Shaping a minibinder against a flagellar brake protein

A protein surface that mixes oily and charged side chains poses a double problem: a binder must cover the oily groups without cutting charges off from water or a partner. Here the target is a flagellar brake protein from Betaproteobacteria, and the binder is a helical protein of 93 residues. Nothing is measured in a lab, so every structure and every effect is a computed prediction.

Target sequence: MTAPRIAHGVTLDLQFSHLDPARRMRARLIGLYEGQGLIVTAPLEGRQPGLVREGDELVARYIAGRNICAFQVRVLRVATLPYRHVHLSYPERIEETAVRDAERVSVDIPAQIRPAPDAEAVSATISDLSATGAMIRSPVSLGATDAEVTLEFEASFGGQPQTLQVGAIVRNERTASLPDGSQQFLHGVRFKQLEAQQEMFLRGFVFETIALGRS

Starting binder: MKKKINEKEIEKMLEKQYKLMEKLIKEVSKKDPERGKILGRLFNLFAEFIEKDPKVFKKLKKKEQKEDVNFFIFFEKFLKKLLKKLKKKKKKK

Predicted structure:
Amino acid sequence: MTAPRIAHGVTLDLQFSHLDPARRMRARLIGLYEGQGLIVTAPLEGRQPGLVREGDELVARYIAGRNICAFQVRVLRVATLPYRHVHLSYPERIEETAVRDAERVSVDIPAQIRPAPDAEAVSATISDLSATGAMIRSPVSLGATDAEVTLEFEASFGGQPQTLQVGAIVRNERTASLPDGSQQFLHGVRFKQLEAQQEMFLRGFVFETIALGRS
Amino acid sequence: MKKKINEKEIEKMLEKQYKLMEKLIKEVSKKDPERGKILGRLFNLFAEFIEKDPKVFKKLKKKEQKEDVNFFIFFEKFLKKLLKKLKKKKKKK
């Protein structure tokens, strides 16, 4: 049994059941007593008190570096003195999952791709998009693996069109023959250094697309 | 004369957005539990993007110029419209 790698003050995302993914509470780790339990602040559901009871079984999640860490706990006691706090069972096991996985949605978005800073833009189509990358159909090769390109495309989210210009790294290349004998290139790319607003836009776009079932 | 948005107003905007996203996930989960799970994961990543690091959180507050605040207001309206669509889409079938 390894000592937990849970830092003081870390925010824990608490969930009653994975069958109700919308219902989440947050608490901060006050401390731990190894082998006995965790002590957290009173859980909040937004700004309101999150209602927990002794015996409730929860999944707790937190971020450590590039991983989401998750573990199962049981509510041992809800205390009100000297202030509200909650005792949780000590986790037997902490599961780690890489945070890199991003949901992809099918799209058909015209894009301008610049294979190098001084190159002319190539007209292509984004066929698949996530917050971290895209699949591009292009009439010409955009470069070998690890080539750097710039994408410019317009996407609407909530009825608001936005033009995004982002750098990306080519992850792969495939070719396919078209009926007229010409070639089509398929490139998976991963975005570089998104600005916060660009990332929020992409996440909102993917959220909207999935929520409406448009994939 | 330019009015600055304070931290309390930003926190209220985020809280409203979180509540709307939770309602949206609930509505989607009623029709399609698998899509609800996906949206739940996206919500977790969104929340962690905002709250993962207090320095990032302070940076967003400092950077919340009129344009950034206008985006949050737009996002809230978008979530409300989307929620309304999801509730009415149930009646169309």

The starting binder holds a target helix bearing Met200, Phe207 and Ile210, and reaches target Glu103, Phe157 and Arg47. Each candidate adds mutations to the running best, initially this binder.

What does Leu42Ala do in the binder's second helix?

Result: The candidate is predicted to bind more tightly and becomes the running best. Leucine touches target Glu103 and Phe207, while alanine keeps only Glu103. New contacts appear elsewhere, including binder Leu45 against target Ala102, so the smaller side chain may let the helix settle more comfortably.

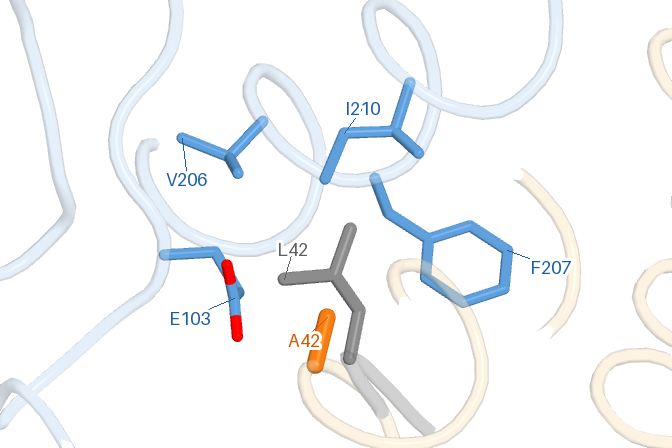
Leu42Ala, with the old side chain in gray, the new one in orange, and target Glu103, Val206, Phe207 and Ile210 in blue. Throughout, dashed lines are the polar contacts of just the one model drawn; a bond that most other predictions lack is treated as absent in the text.

What follows from Glu15Arg, a charge reversal in the first helix?

Result: It is expected to reduce affinity sharply. Glutamate forms a salt bridge with target Arg47 and a hydrogen bond to its backbone. Arginine finds no lasting partner and the binder shifts, plausibly because attraction gives way to repulsion.

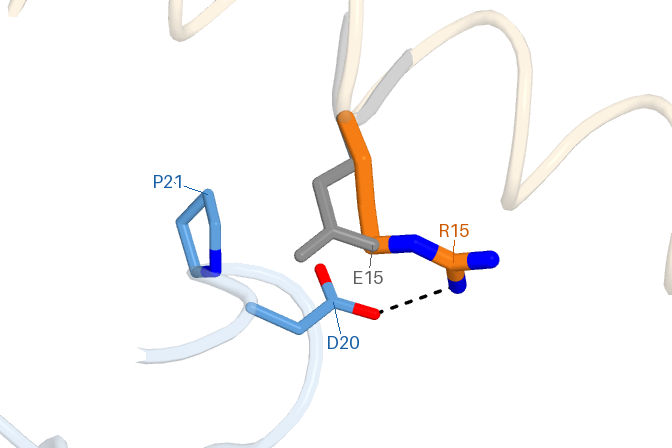
Glu15Arg near target Asp20 and Pro21, with the old binder overlaid on the new pose.

How does Glu15Gln + Arg35Ile + Leu39Ile + Gly40Glu fare?

Result: The set is computed to be strongly unfavorable, and the binder cannot be placed reliably. It removes the charge paired with target Arg47, the arginine that hydrogen-bonds to the backbone of target Ile210 and Ala211, and a leucine resting on target Phe207. Binder Gly40 has no steady contact to lose. No single mutation can be blamed.

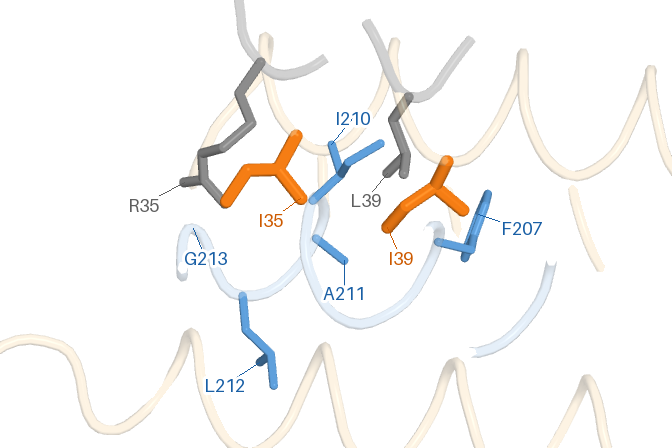
Arg35Ile and Leu39Ile overlaid on the earlier pose, beside target Phe207, Ile210 and Ala211.

What is the effect of Phe49Leu in the second helix?

Result: This candidate is predicted to bind far more weakly. Phenylalanine lies against target Glu199 and Arg203, whereas leucine meets Glu199 and Met200. A flat ring may cover the long arginine side chain in a way that leucine cannot.

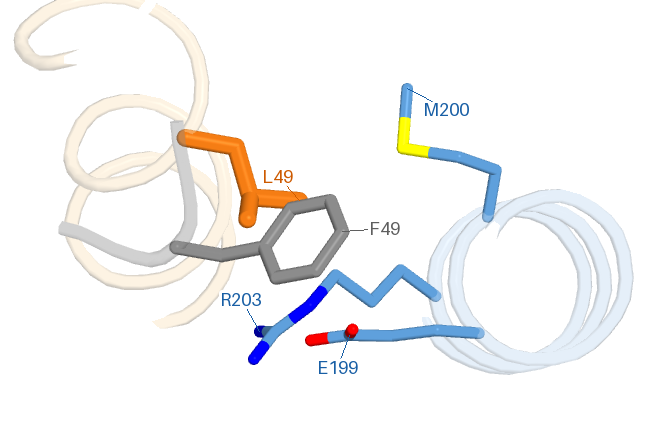
Phe49Leu beside target Glu199, Met200 and Arg203.

What happens with Arg35His + Phe71His, in the second and fourth helices?

Result: The pair is expected to reduce affinity greatly, and no dependable pose emerges. Histidine may be too short to replace arginine's bonds to the target backbone, and too polar to replace phenylalanine on target Met200. The two effects cannot be separated.

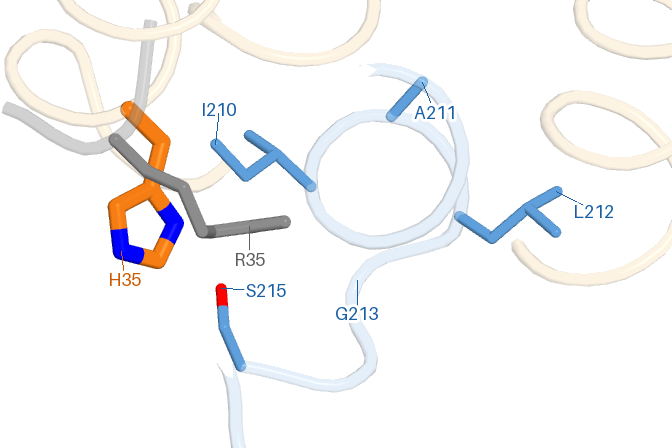
Arg35His near target Ile210, Ala211 and Gly213.

How does the second helix respond to Ile38His + Leu45Lys?

Result: The pair is expected to enhance affinity and joins Ala42 in the running best. Histidine retains isoleucine's contacts with target Glu103 and Ile210, adding hydrogen bonds to Glu103 and the backbone of target Arg104. Lysine exchanges leucine's contact with target Ala102 for glancing ones with Asp101 and Arg203. The pose shifts, and binder Glu15 loses its backbone bond to target Arg47. Polar side chains plausibly suit the charged target loop, though neither mutation is tested alone.

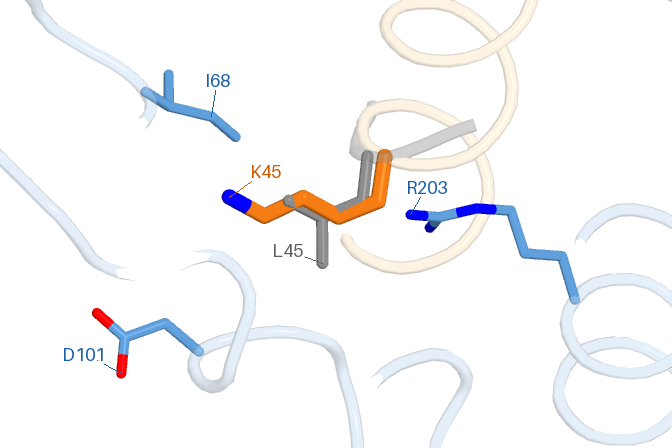
Leu45Lys near target Ile68, Asp101 and Arg203, with the old binder overlaid on the new pose.

What does Ala42Phe do?

Result: It is computed to be highly unfavorable. Alanine touches only target Glu103, while the ring also reaches Arg203, Val206 and Phe207, and binder Phe49 loses target Ala196. As with the original leucine, bulk here may disturb the surrounding fit despite adding contacts.

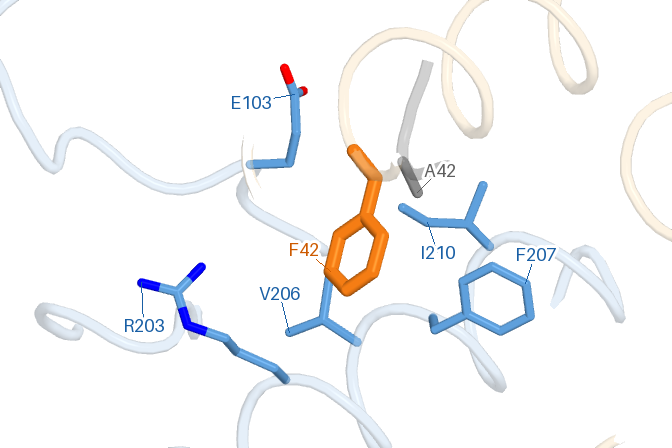
Ala42Phe among target Glu103, Arg203, Val206 and Phe207.

How does Glu7Arg + Arg35Tyr compare?

Result: Much weaker binding is predicted, with no trustworthy placement of the binder. Binder Glu7 only grazes target Arg47, so losing the bonds from binder Arg35 to the end of the target helix seems the likelier cause, although charge repulsion could contribute.

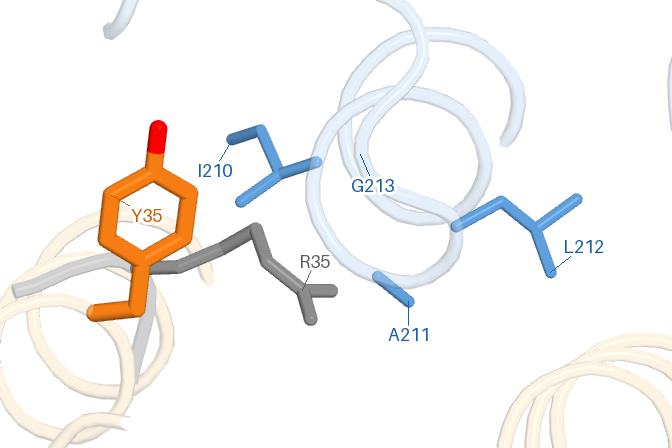
Arg35Tyr overlaid on the earlier pose, near target Ile210, Ala211 and Gly213.

What comes of Lys45Arg + Glu48Met + Phe71Val + Leu82Met?

Result: The candidate is predicted to bind more weakly. Arginine gains a salt bridge to target Glu103 and a hydrogen bond to Thr97, and binder Met48 settles against target Arg61, Tyr62, Ile63 and Ile68. However, valine keeps target Met200 while losing Phe157, and binder Met82 trades target Leu212 for Glu208. Lost hydrophobic cover may outweigh the gains.

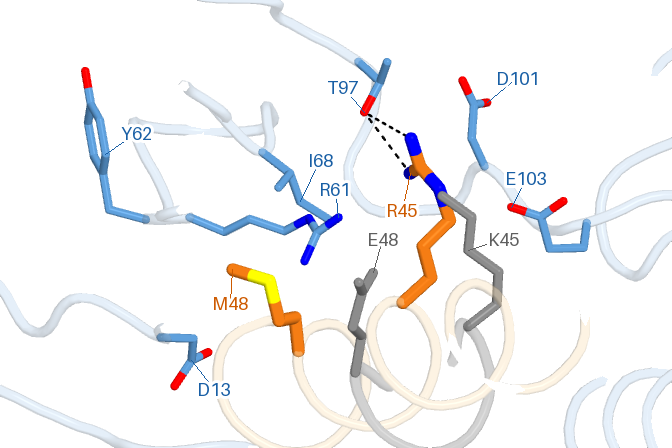
Lys45Arg and Glu48Met near target Arg61, Tyr62, Ile68, Thr97, Asp101 and Glu103.

What changes with His38Tyr?

Result: The mutation is computed to be unfavorable. Tyrosine still touches target Glu103 and Ile210 and bonds to the Arg104 backbone, but it lacks histidine's hydrogen bond to Glu103. That loss, or the larger ring, may explain the difference.

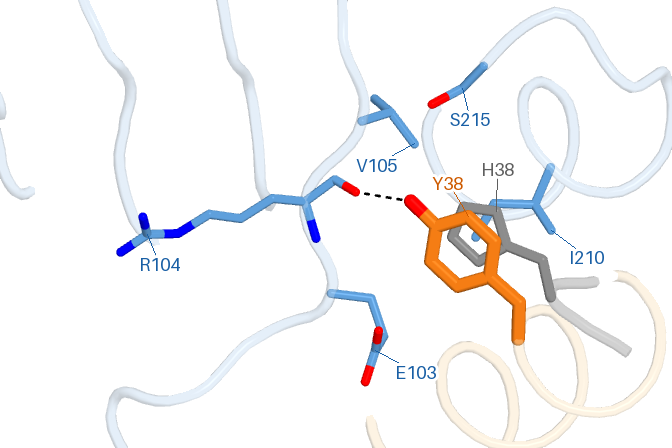
His38Tyr beside target Glu103, Arg104 and Ile210.

How does Arg35Lys + Glu48Phe + Lys59Arg + Leu86Tyr perform?

Result: These mutations are expected to reduce affinity. Lysine bonds to the backbone of target Gly213 in place of Ile210 and Ala211, while phenylalanine gains contact with target Asp13, Arg61, Ile63 and Ile68. Binder positions 59 and 86 still only brush the target. Positive charge alone may not replace arginine's branched hydrogen-bond donors, but this set does not isolate that effect.

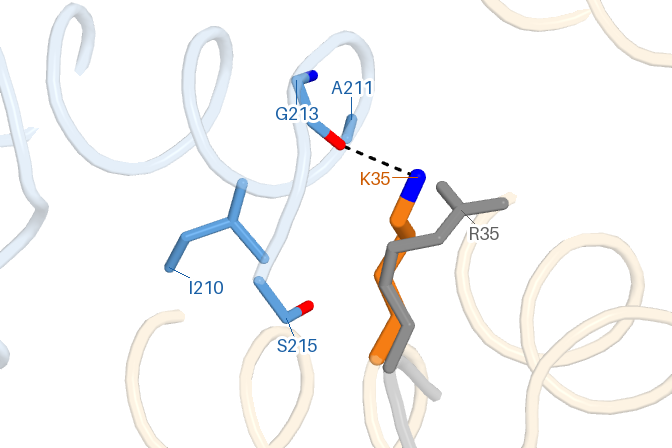
Arg35Lys near target Ile210, Ala211 and Gly213, with the old binder overlaid on the new pose.

What about Met21Glu + Leu39Phe + Glu51Met + Lys52Arg?

Result: A large loss of affinity is predicted, and the pose becomes uncertain. In the running best, Met21 and Leu39 both touch target Phe207, where a buried charge or a bulkier ring could be costly. Binder Glu51 skims target Arg24 and Arg26, and binder Lys52 rests on target Ile63, so their replacement may also matter.

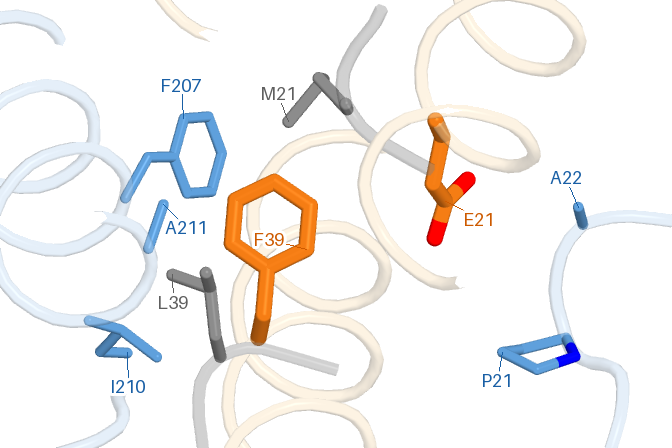
Leu39Phe and Met21Glu near target Phe207, Ile210 and Ala211.

Where does Glu11Phe + Glu48Asp + Glu51Lys + Lys85Tyr lead?

Result: The combination is computed to be unfavorable. Tyrosine removes a positive charge near target Arg214 and meets Leu212. Phenylalanine loses a faint contact with target Arg47, while aspartate and lysine only graze target Arg24. Less negative charge near these arginines may hurt, but such light contacts explain little.

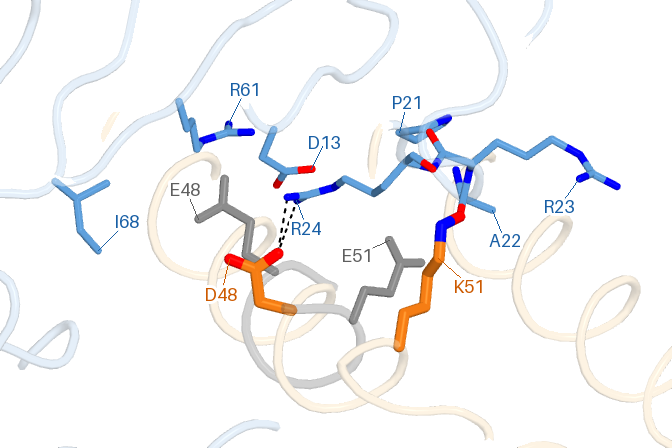
Glu51Lys and Glu48Asp near target Arg24, Arg61 and Ile68.

What does Ala42Val + Phe74Leu bring?

Result: The pair is expected to reduce affinity. Valine adds contacts with target Val206 and Phe207, while leucine keeps target Phe157 and Gln160 but loses Gly158. The pose shifts, and binder His38 loses its bond to the target Arg104 backbone. This fits crowding at position 42, though the missing ring could also contribute.

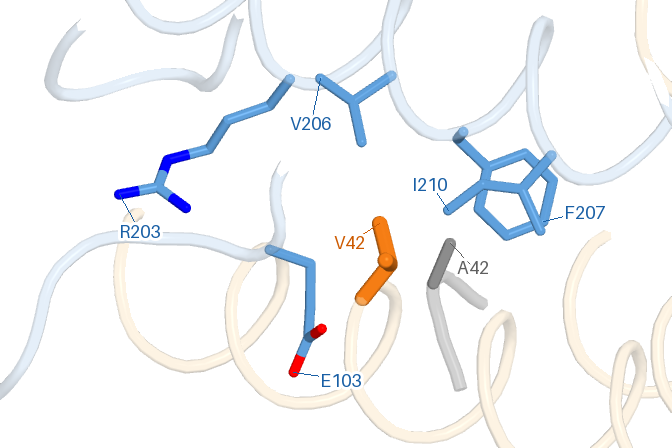
Ala42Val among target Glu103, Val206 and Phe207.

How does Leu24Ile + Lys31Leu + Phe43Ala + Lys85Tyr fare?

Result: The candidate is predicted to bind more tightly and becomes the running best. Isoleucine stays on target Phe207, and alanine sits against that ring, which the old phenylalanine only skims. Binder Phe78 and Leu79 now reach it too, suggesting a closer fit, and binder Lys45 gains a salt bridge to target Glu103. Position 31 remains without a steady contact. Tyrosine again swaps a like-charge encounter for contact with target Leu212, but it also appears in an unfavorable set, so the credit belongs to the group.

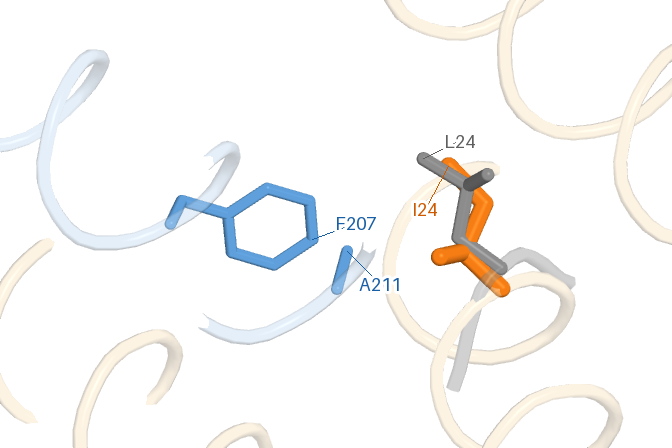
Leu24Ile beside target Phe207 and Ala211.

The overall best design carries Leu24Ile + Lys31Leu + Ile38His + Leu42Ala + Phe43Ala + Leu45Lys + Lys85Tyr. Its interface is modelled confidently, and it is predicted to bind far more tightly than the start.

Final binder: MKKKINEKEIEKMLEKQYKLMEKIIKEVSKLDPERGKHLGRAANKFAEFIEKDPKVFKKLKKKEQKEDVNFFIFFEKFLKKLLKYLKKKKKKK

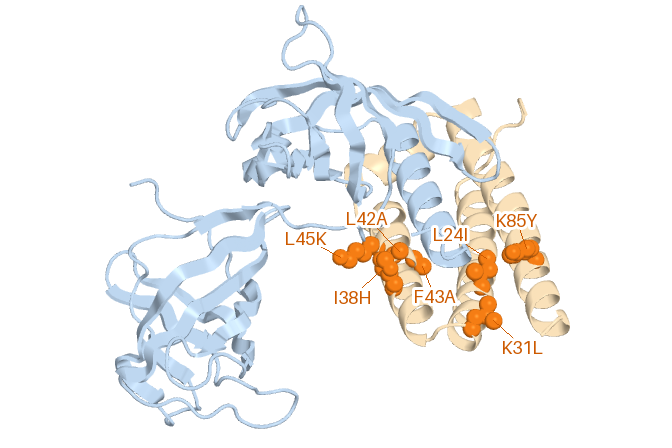
The final complex, with the target in pale blue, the binder in pale orange and the mutated side chains as orange spheres.

The predictions favor a binder that wraps the target helix in hydrophobic side chains. Binder Met21, Ile24, Leu39, Ala43, Phe78, Leu79 and Leu82 surround target Phe207, while binder phenylalanines 46, 49, 71, 72, 74 and 75 cover the surface around target Met200 and Phe157. Single mutations support a small residue at binder position 42, phenylalanine over leucine at 49, and histidine over tyrosine at 38, although histidine's hydrogen bond to target Glu103 is absent from the final model.

At the polar rim, the predictions favor binder Arg41 and Lys45 facing target Glu103, and binder Arg35 bonding to the end of the target helix. Every candidate that replaces Arg35 fares worse, though always alongside other mutations. The predictions argue against bulk at position 42, arginine at 15 and, less certainly, charge at 21 or loss of the phenylalanines at 71 and 74.